Target, an Lsr2 dimerization domain-containing protein from Actinoallomurus: MATKTIKIDDIDGRDGDDVAKRDFELGGLMYTIDLGDANFAKLQEILDQLAPFMQSAVKAKQAGRARKNTSDTPAGA

Starting antibody Fv: VH: QVQLVESGGGSVQPGRSLRLSCEASGFDIEYYAMHWVRQPPGKGLEWVSSISALSGRTAYADSVKGRFTISRDNARNSLYLQMNSLRLEDTAFYYCAKFYLGLVADSNNFDYWGQGTLVTVSS VL: QSVLTQPPSASGTPGQRVTISCSGSSSNIGGYYVYWYQQLPGTAPKLLIYRNDERASGVPDRFSGSRSGTSASLAISGLRSEDEADYYCAALDVSGSPTAVFGTGTKVTVL

Folding the sequences together gives this model.
Amino acid sequence: MATKTIKIDDIDGRDGDDVAKRDFELGGLMYTIDLGDANFAKLQEILDQLAPFMQSAVKAKQAGRARKNTSDTPAGA
Amino acid sequence: QVQLVESGGGSVQPGRSLRLSCEASGFDIEYYAMHWVRQPPGKGLEWVSSISALSGRTAYADSVKGRFTISRDNARNSLYLQMNSLRLEDTAFYYCAKFYLGLVADSNNFDYWGQGTLVTVSS
Amino acid sequence: QSVLTQPPSASGTPGQRVTISCSGSSSNIGGYYVYWYQQLPGTAPKLLIYRNDERASGVPDRFSGSRSGTSASLAISGLRSEDEADYYCAALDVSGSPTAVFGTGTKVTVL
């Protein structure tokens, strides 16, 4: 019995042979998202533009545990 | 299969110009940052210039700023390096490359390098 | 213009472990991934290690990478004659506009 897996871009819903799992790191956390080539290029460019700010920024003192009320928010959307 | 093919190298005198071309096949350069990296014979790799995928933002090594211009033509799937006011120290193999060194990793997204084109600047 | 500093050479006999250091700064290795390239004589560079310690496809497990602070290291265990090559570290540098930076290169010789 044959099966077919169709990968869907998590941003625009397109299916295509260029859609693949992409990993990125931000703030010491790893994220994964399924993106085609166009949305992957957007992600790369956004992260490149962010990098100098992350280098220059001073981490705020952690005043307490962040609340978990964002658990229903989709990652990377 | 993916291929990057550089052309336009040669021997020139100081102060002259050359234009390097890099034709890509097997992938669309439109979606990727593209780079020129040079290597003087017997020496190490030196990043020269990059151009981003979407915004077309360019960056240059200090040693070539104001003299070299990177550009791309997505319709021809080609990358270019205009090299003006060439100096003796610009003598090197020039590689066209696709790579990404930032915060994104893609296990399905390999680096691609051409075989290089030699530029010789000599009196 | 930033540069990543590597020893100019390293050597070992077959079967030994060779380690190559790569020294950078907070604007590159201190905050961003380290990549390692192998360049065999007369060829273009080939990606060995990405994201500090991940092997590229087809790279034997005797190659390993690590990063600590503003420095990185490539280790070659079980050294073989085919490992004789030049090795370069690379990273993003954000001391100005984001750019690529390569290491000074290390020639590995198998004795």

The site combined a helical stretch of the target, from Asp37 to Gln55, with strand residues Ala20 to Glu25 and Met30. VH CDR1 and CDR2 lay against the early part of the helical stretch and VL reached its far end, while VH CDR3 bridged helix and strand. Numbering is sequential along each chain; binder residues are marked VH or VL, and unmarked residues are the target's. All structures and binding effects were computed, and none was measured.

Round 1 made VH Y31N/S55G. VH Tyr31 had rested against target Asp37 and Ala38, and VH Ser55 had hydrogen-bonded to Glu45 through both backbone and side chain. The change seemed to hurt predicted binding and was dropped. The variant could not be placed reliably, so its contacts were unknown. Losing an aromatic surface or a hydroxyl could each have been costly, and the round did not separate them.

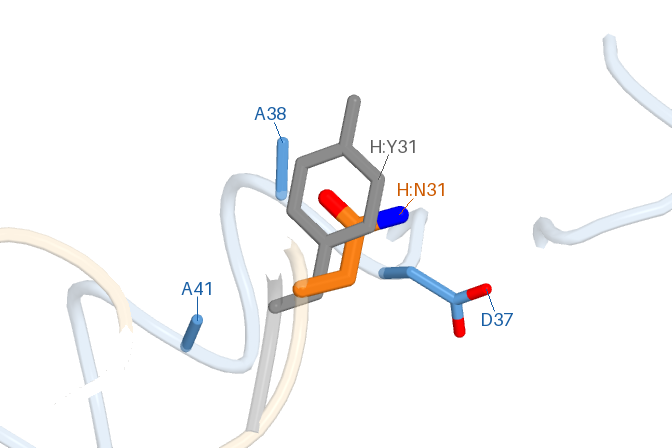
VH Y31N near target Asp37, Ala38 and Ala41, with the old side chain gray, the new one orange and target residues blue. In every panel, a dashed line is a polar contact in that particular model; only those that persist from model to model count as bonds in the text.

Round 2 made VH A105F in CDR3, where the alanine had formed a backbone-to-backbone hydrogen bond with target Asp23. Under this variant, interaction with the target was predicted to be favoured, and it became the best design so far. The phenylalanine kept the backbone bond and added packing against Asp23 and Met30, while VH Tyr32 gained contact with Phe40. The ring probably covered strand surface that a methyl group could not reach.

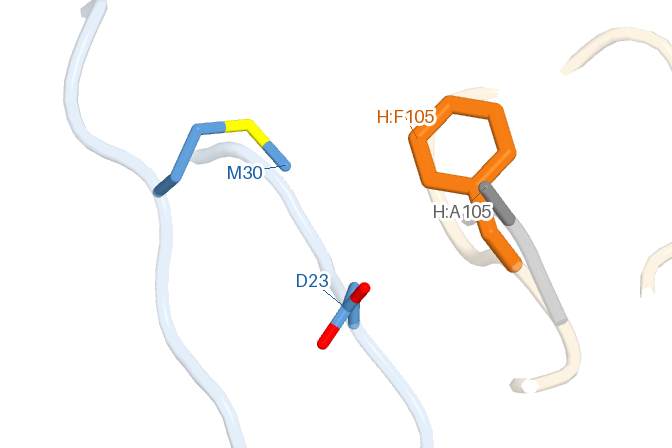
VH A105F with target Asp23 and Met30.

Round 3 made VH A53R/G102Y. VH Ala53 had only grazed target Ala41 and Glu45, and VH Gly102 had no persistent contact. The modelled complex bound far less tightly than the best design so far, and the pair was discarded. No trustworthy pose emerged. Both mutations put large side chains in place of very small ones, so crowding or a distorted loop was plausible at either position.

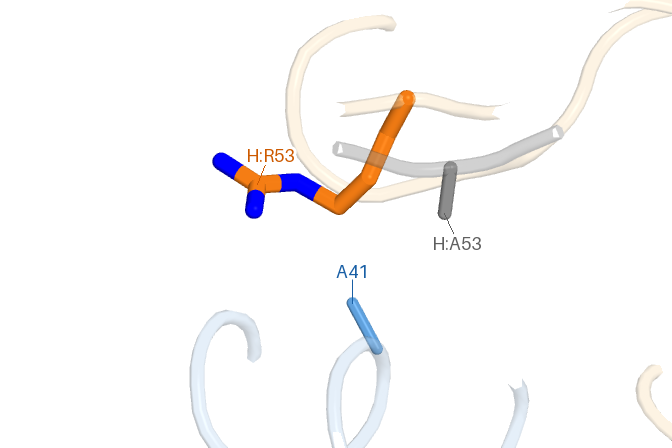
VH A53R near target Ala41, with the variant laid onto the earlier design's pose.

Round 4 made VL R51M, at a CDR2 arginine that had formed a salt bridge with target Asp23. The predicted hold on the target was neither tighter nor looser, and the arginine stayed. The methionine made no lasting contact. The salt bridge apparently contributed little, perhaps because an exposed ion pair gains barely more than it pays to shed water.

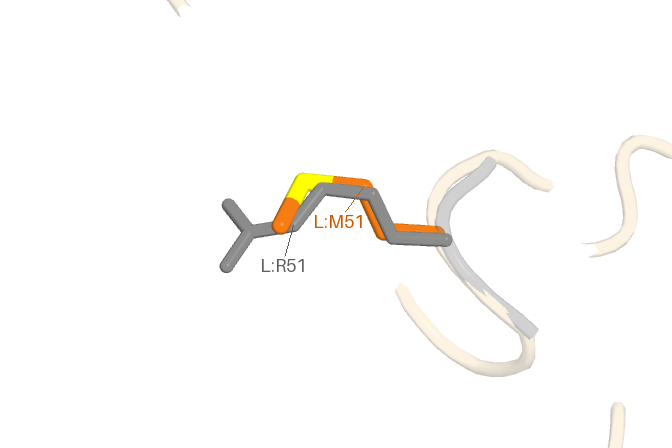
VL R51M, with the old binder laid onto the new pose and no target residue close enough to be drawn.

Round 5 made VH Y31S. The tyrosine by then lay across target Asp37, Ala38 and Ala41. In this variant, the computed bond with the target was much weaker than in the best design so far, so the tyrosine was retained. The model gave no dependable pose. As in round 1, a small polar residue had replaced the ring, but here it did so alone, suggesting that this alanine-rich patch of helix needed a broad side chain to cover it.

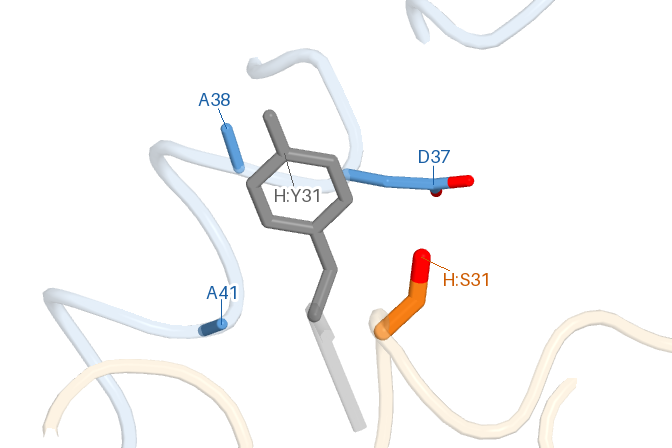
VH Y31S with target Asp37, Ala38 and Ala41.

Round 6 made VH Y100G. This CDR3 tyrosine had leaned on target Gln44 and Asp48 and hydrogen-bonded to the latter. The change appeared to harm predicted binding and was not kept. Glycine made no sustained contact, and the light chain lost interactions too: VL Ser26 with Gln55, and VL Tyr32 with Ala51. These distant losses suggested that the tyrosine helped shape the loop or seat the Fv, besides touching the target.

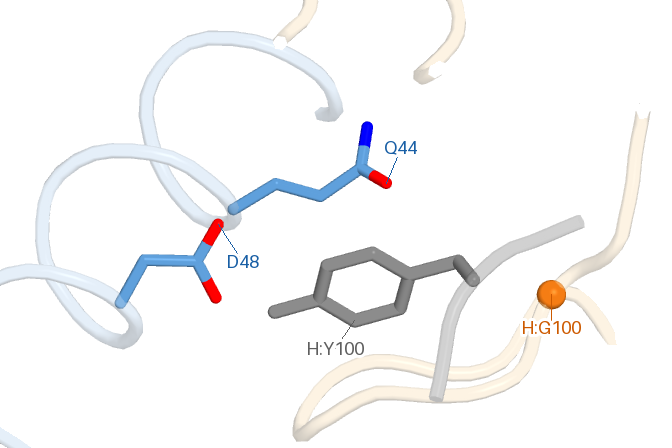
VH Y100G with target Gln44 and Asp48.

Round 7 made VH Y100L/D106Y, replacing the same tyrosine at Gln44 and Asp48 along with the aspartate that had paired with target Arg22. Interaction with the target was predicted to be disfavoured, and both mutations were set aside. The pose was too uncertain to read. Leucine lacks the tyrosine's ring and hydroxyl, and a neutral tyrosine cannot form a salt bridge, so either mutation might have been responsible.

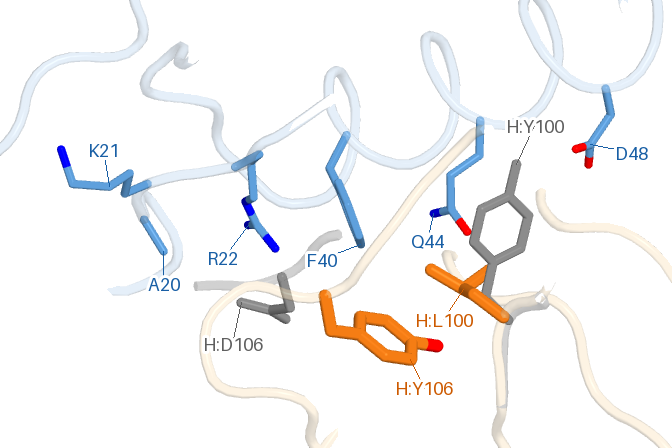
VH Y100L/D106Y laid onto the earlier design's pose, with target residues including Arg22, Phe40, Gln44 and Asp48.

Round 8 made VH V104F. The valine had nestled among target Phe40, Leu43, Gln44 and Leu47. The complex was computed to bind less tightly than the best design so far, and valine remained. The phenylalanine reached Phe24 but no longer met Leu43. Although VH Arg57 gained contact with Gln49, VH Tyr32 lost Phe40 and VH Phe105 lost Met30. The largely hydrophobic pocket seemed sized for a compact side chain, with a ring displacing neighbouring contacts.

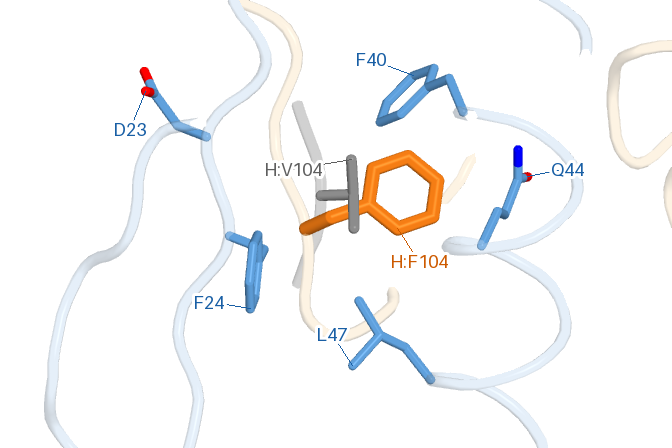
VH V104F with target Asp23, Phe24, Phe40, Gln44 and Leu47, the old binder laid onto the new pose.

Round 9 made VL Y33R in CDR1, where the tyrosine had lain against target Glu25 and hydrogen-bonded to it. The effect on the modelled hold was about nil, and the mutation was not carried forward. Arginine formed a salt bridge with Glu25, while VH Arg57 picked up Gln49 and VL Val94 picked up Ala51. One polar interaction had apparently been traded for another of similar worth.

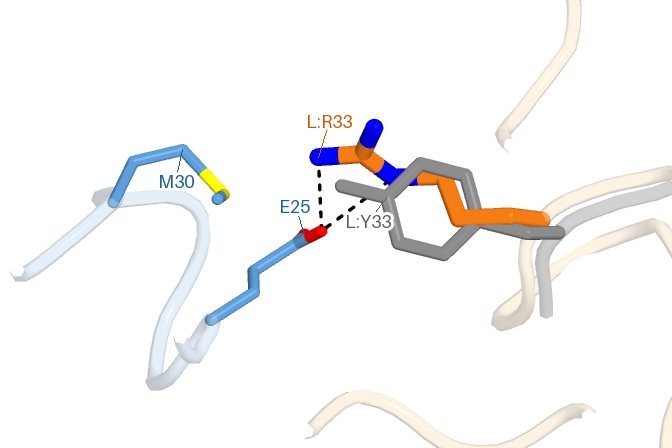
VL Y33R with target Glu25 and Met30.

Round 10 made VH A53P, at the CDR2 alanine that had only brushed target Ala41 and Glu45. The predicted bond with the target was stronger, and this variant, carrying VH A53P/A105F, became the best design so far. Proline settled against Ala41. Its compact ring probably filled a small gap and may have stiffened the loop, in a space where the long arginine of round 3 might not have fitted.

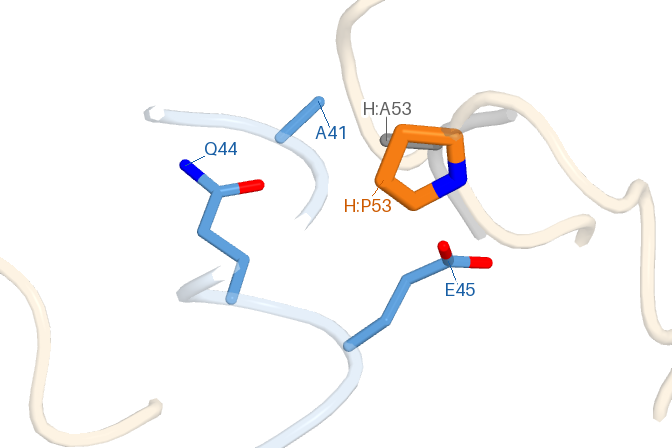
VH A53P with target Ala41, Gln44 and Glu45.

Round 11 made VH L103W. The leucine had touched target Glu25 and shared a backbone-to-backbone hydrogen bond with it. The change seemed to weaken modelled binding and was rejected. Tryptophan preserved both interactions and reached Met54, but VH Val104 and VH Phe105 lost contact with Phe24, and VL Pro98 with Pro52. The bulky indole likely gained its reach at the expense of the surrounding fit.

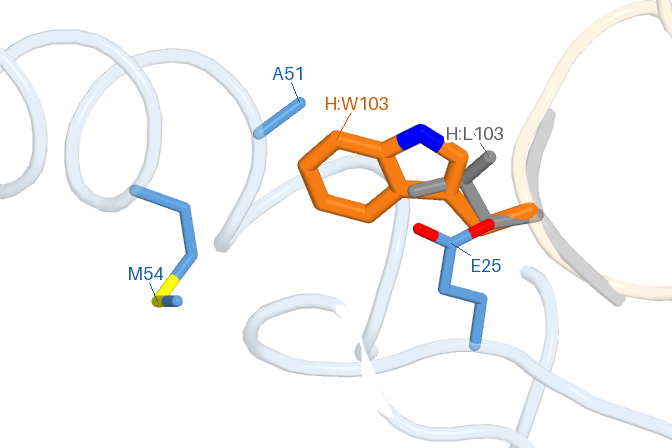
VH L103W with target Glu25, Ala51 and Met54.

Round 12 made VH S55G/F105A. VH Ser55 had hydrogen-bonded to target Glu45, and VH Phe105 had covered Asp23, Phe24 and Met30. Interaction was predicted to be strongly disfavoured, and the pair was dropped. Glycine scarcely reached Glu45, and alanine kept only the backbone bond to Asp23. The pose shifted: VH Tyr31 and VH Pro53 met Gln44, and VH Leu54 left Ala41 and Lys42 for a backbone bond to Glu45, while VH Tyr100 lost Gln44. Undoing round 2 probably explained some of the decline, but the serine's share could not be isolated.

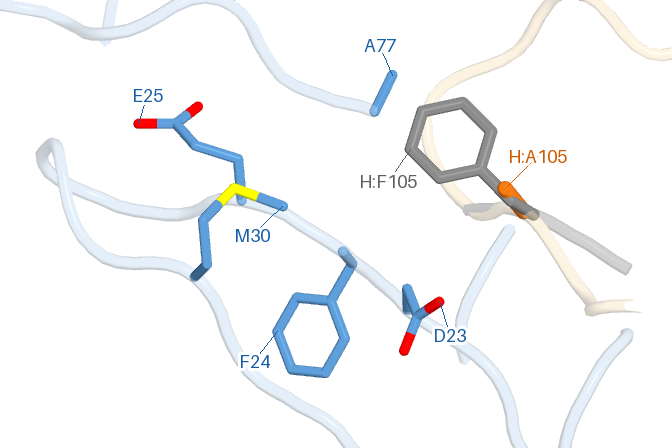
VH F105A with target residues including Asp23, Phe24, Glu25 and Met30.

Round 13 made VL S27G, at a CDR1 serine in marginal contact with target Gln55. The modelled complex bound about as tightly as the best design so far, which stayed unchanged. Glycine was just as peripheral. VL Tyr32 lost its hydrogen bond to the Ala51 backbone and VH Phe105 lost Phe24, without evident cost. The serine side chain seemed to matter little.

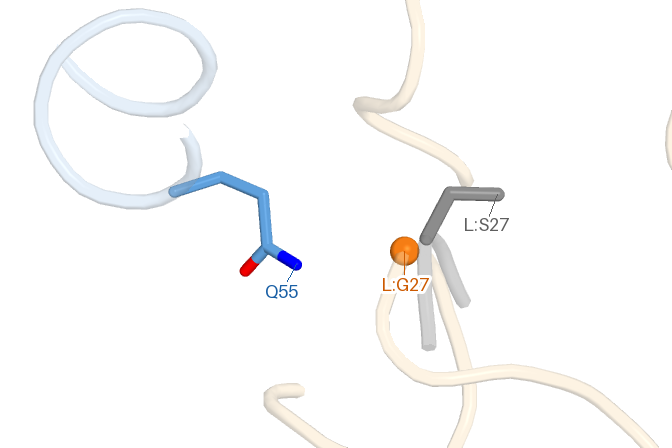
VL S27G with target Gln55.

Round 14 made VH G102F, where the CDR3 glycine had just skirted target Asp48. The predicted hold on the target was far looser, and glycine was kept. The ring found no stable partner, while VH Tyr100 lost its interactions with Asp48 and VH Phe105 lost Phe24. Taken with the tyrosine tried in round 3, this suggested that the loop needed glycine's backbone freedom or had no room for an aromatic group here.

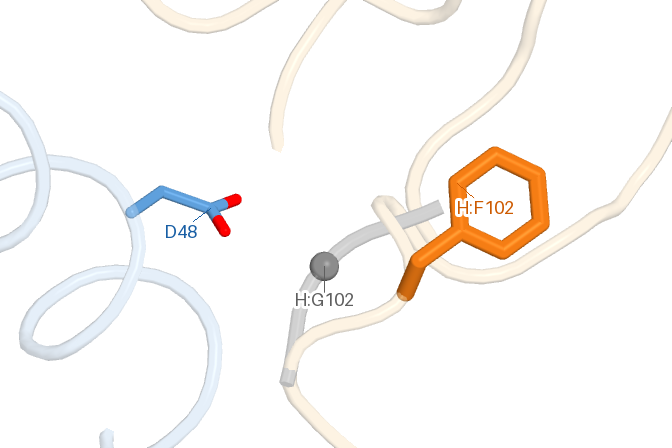
VH G102F with target Asp48.

Round 15 combined VH S107L with VL Y33F. VH Ser107 had no regular target contact, and VL Tyr33 had packed and hydrogen-bonded with target Glu25. In this variant, the computed bond was stronger, and it became the best design so far. VH Leu107 lightly touched Lys21 and Asp23, and VL Phe33 lay against Met30. VH Tyr31 gained a backbone hydrogen bond to Gln44, VH Pro53 also met Gln44, and VH Leu103 reached Leu47, while VH Tyr100 lost Gln44 and Asp48. Better nonpolar packing may have outweighed the lost hydrogen bonds, though neither mutation could be credited alone.

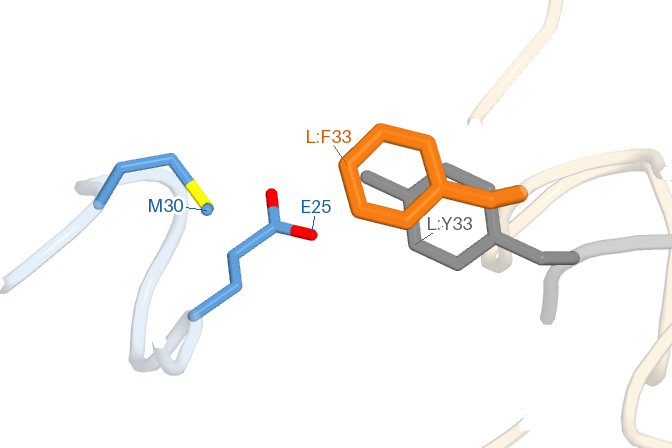
VL Y33F with target Glu25 and Met30.

Round 16 made VH L103N, replacing the leucine that now rested on target Leu47. The change seemed to hurt predicted binding severely and was discarded. Asparagine turned to Glu25, hydrogen-bonding through both backbone and side chain. VH Tyr100 regained Gln44 and Asp48, but VH Tyr31 and VH Pro53 lost Gln44, and VL Tyr32 lost a hydrogen bond to Gln55. New polar bonds apparently did not repay the lost hydrophobic contact. With tryptophan also faring worse, the position seemed to suit a medium-sized aliphatic residue.

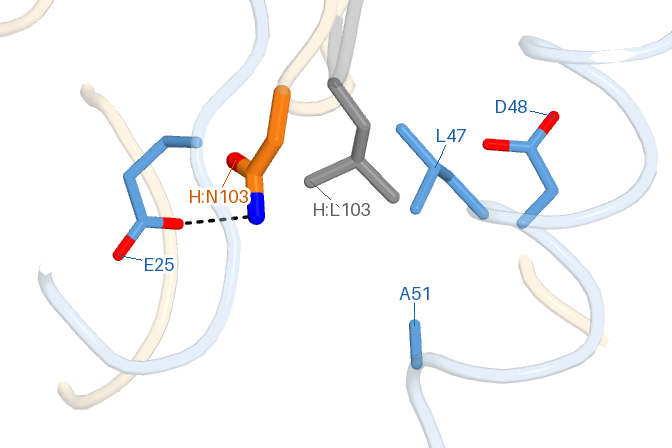
VH L103N with target Glu25, Leu47, Asp48 and Ala51.

The best design overall came from round 15 and carried VH A53P/A105F/S107L with VL Y33F. It was predicted to bind far better than the starting Fv, although confidence in its interface was only moderate.

Final design: VH: QVQLVESGGGSVQPGRSLRLSCEASGFDIEYYAMHWVRQPPGKGLEWVSSISPLSGRTAYADSVKGRFTISRDNARNSLYLQMNSLRLEDTAFYYCAKFYLGLVFDLNNFDYWGQGTLVTVSS VL: QSVLTQPPSASGTPGQRVTISCSGSSSNIGGYFVYWYQQLPGTAPKLLIYRNDERASGVPDRFSGSRSGTSASLAISGLRSEDEADYYCAALDVSGSPTAVFGTGTKVTVL

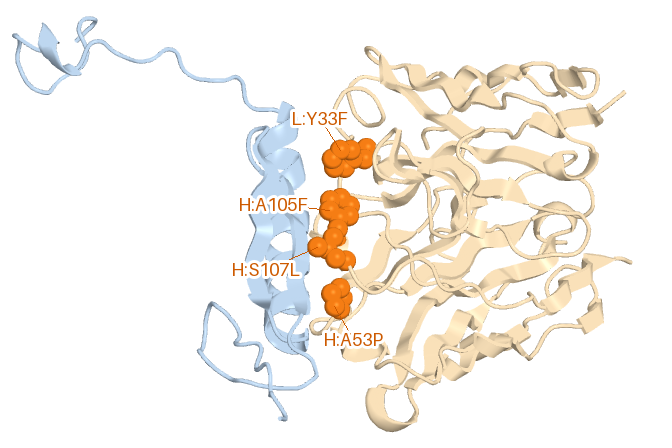
The whole final complex, with the target pale blue, the binder pale orange and side chains that differ from the start as orange spheres.

The predictions favoured a binder whose VH CDR3 joined the target's strand and helix through closely fitted nonpolar side chains. That meant leucine at VH 103 against Leu47, compact valine at VH 104 among Phe24, Phe40, Leu43 and Leu47, and phenylalanine at VH 105 over a backbone bond to Asp23. Along the helix, they favoured tyrosine at VH 31 across Asp37, Ala38 and Ala41, and proline at VH 53 beside Ala41. VH Gly102 and VH Tyr100 seemed worth keeping, perhaps for loop shape, since the tyrosine ended without direct contacts. VH Leu107 and VL Phe33, the latter against Met30, were supported only as a pair.

VH Ser55 at Glu45 and VH Asp106 at Arg22 were retained, but neither was tested alone. Removing the salt bridge to Asp23 or adding one to Glu25 made little predicted difference, despite the acidic surface. The changes to avoid, by these predictions, were aromatic bulk at VH 102 to 104, a small polar residue at VH 31 or VH 103, and stripping the side chain from VH 100.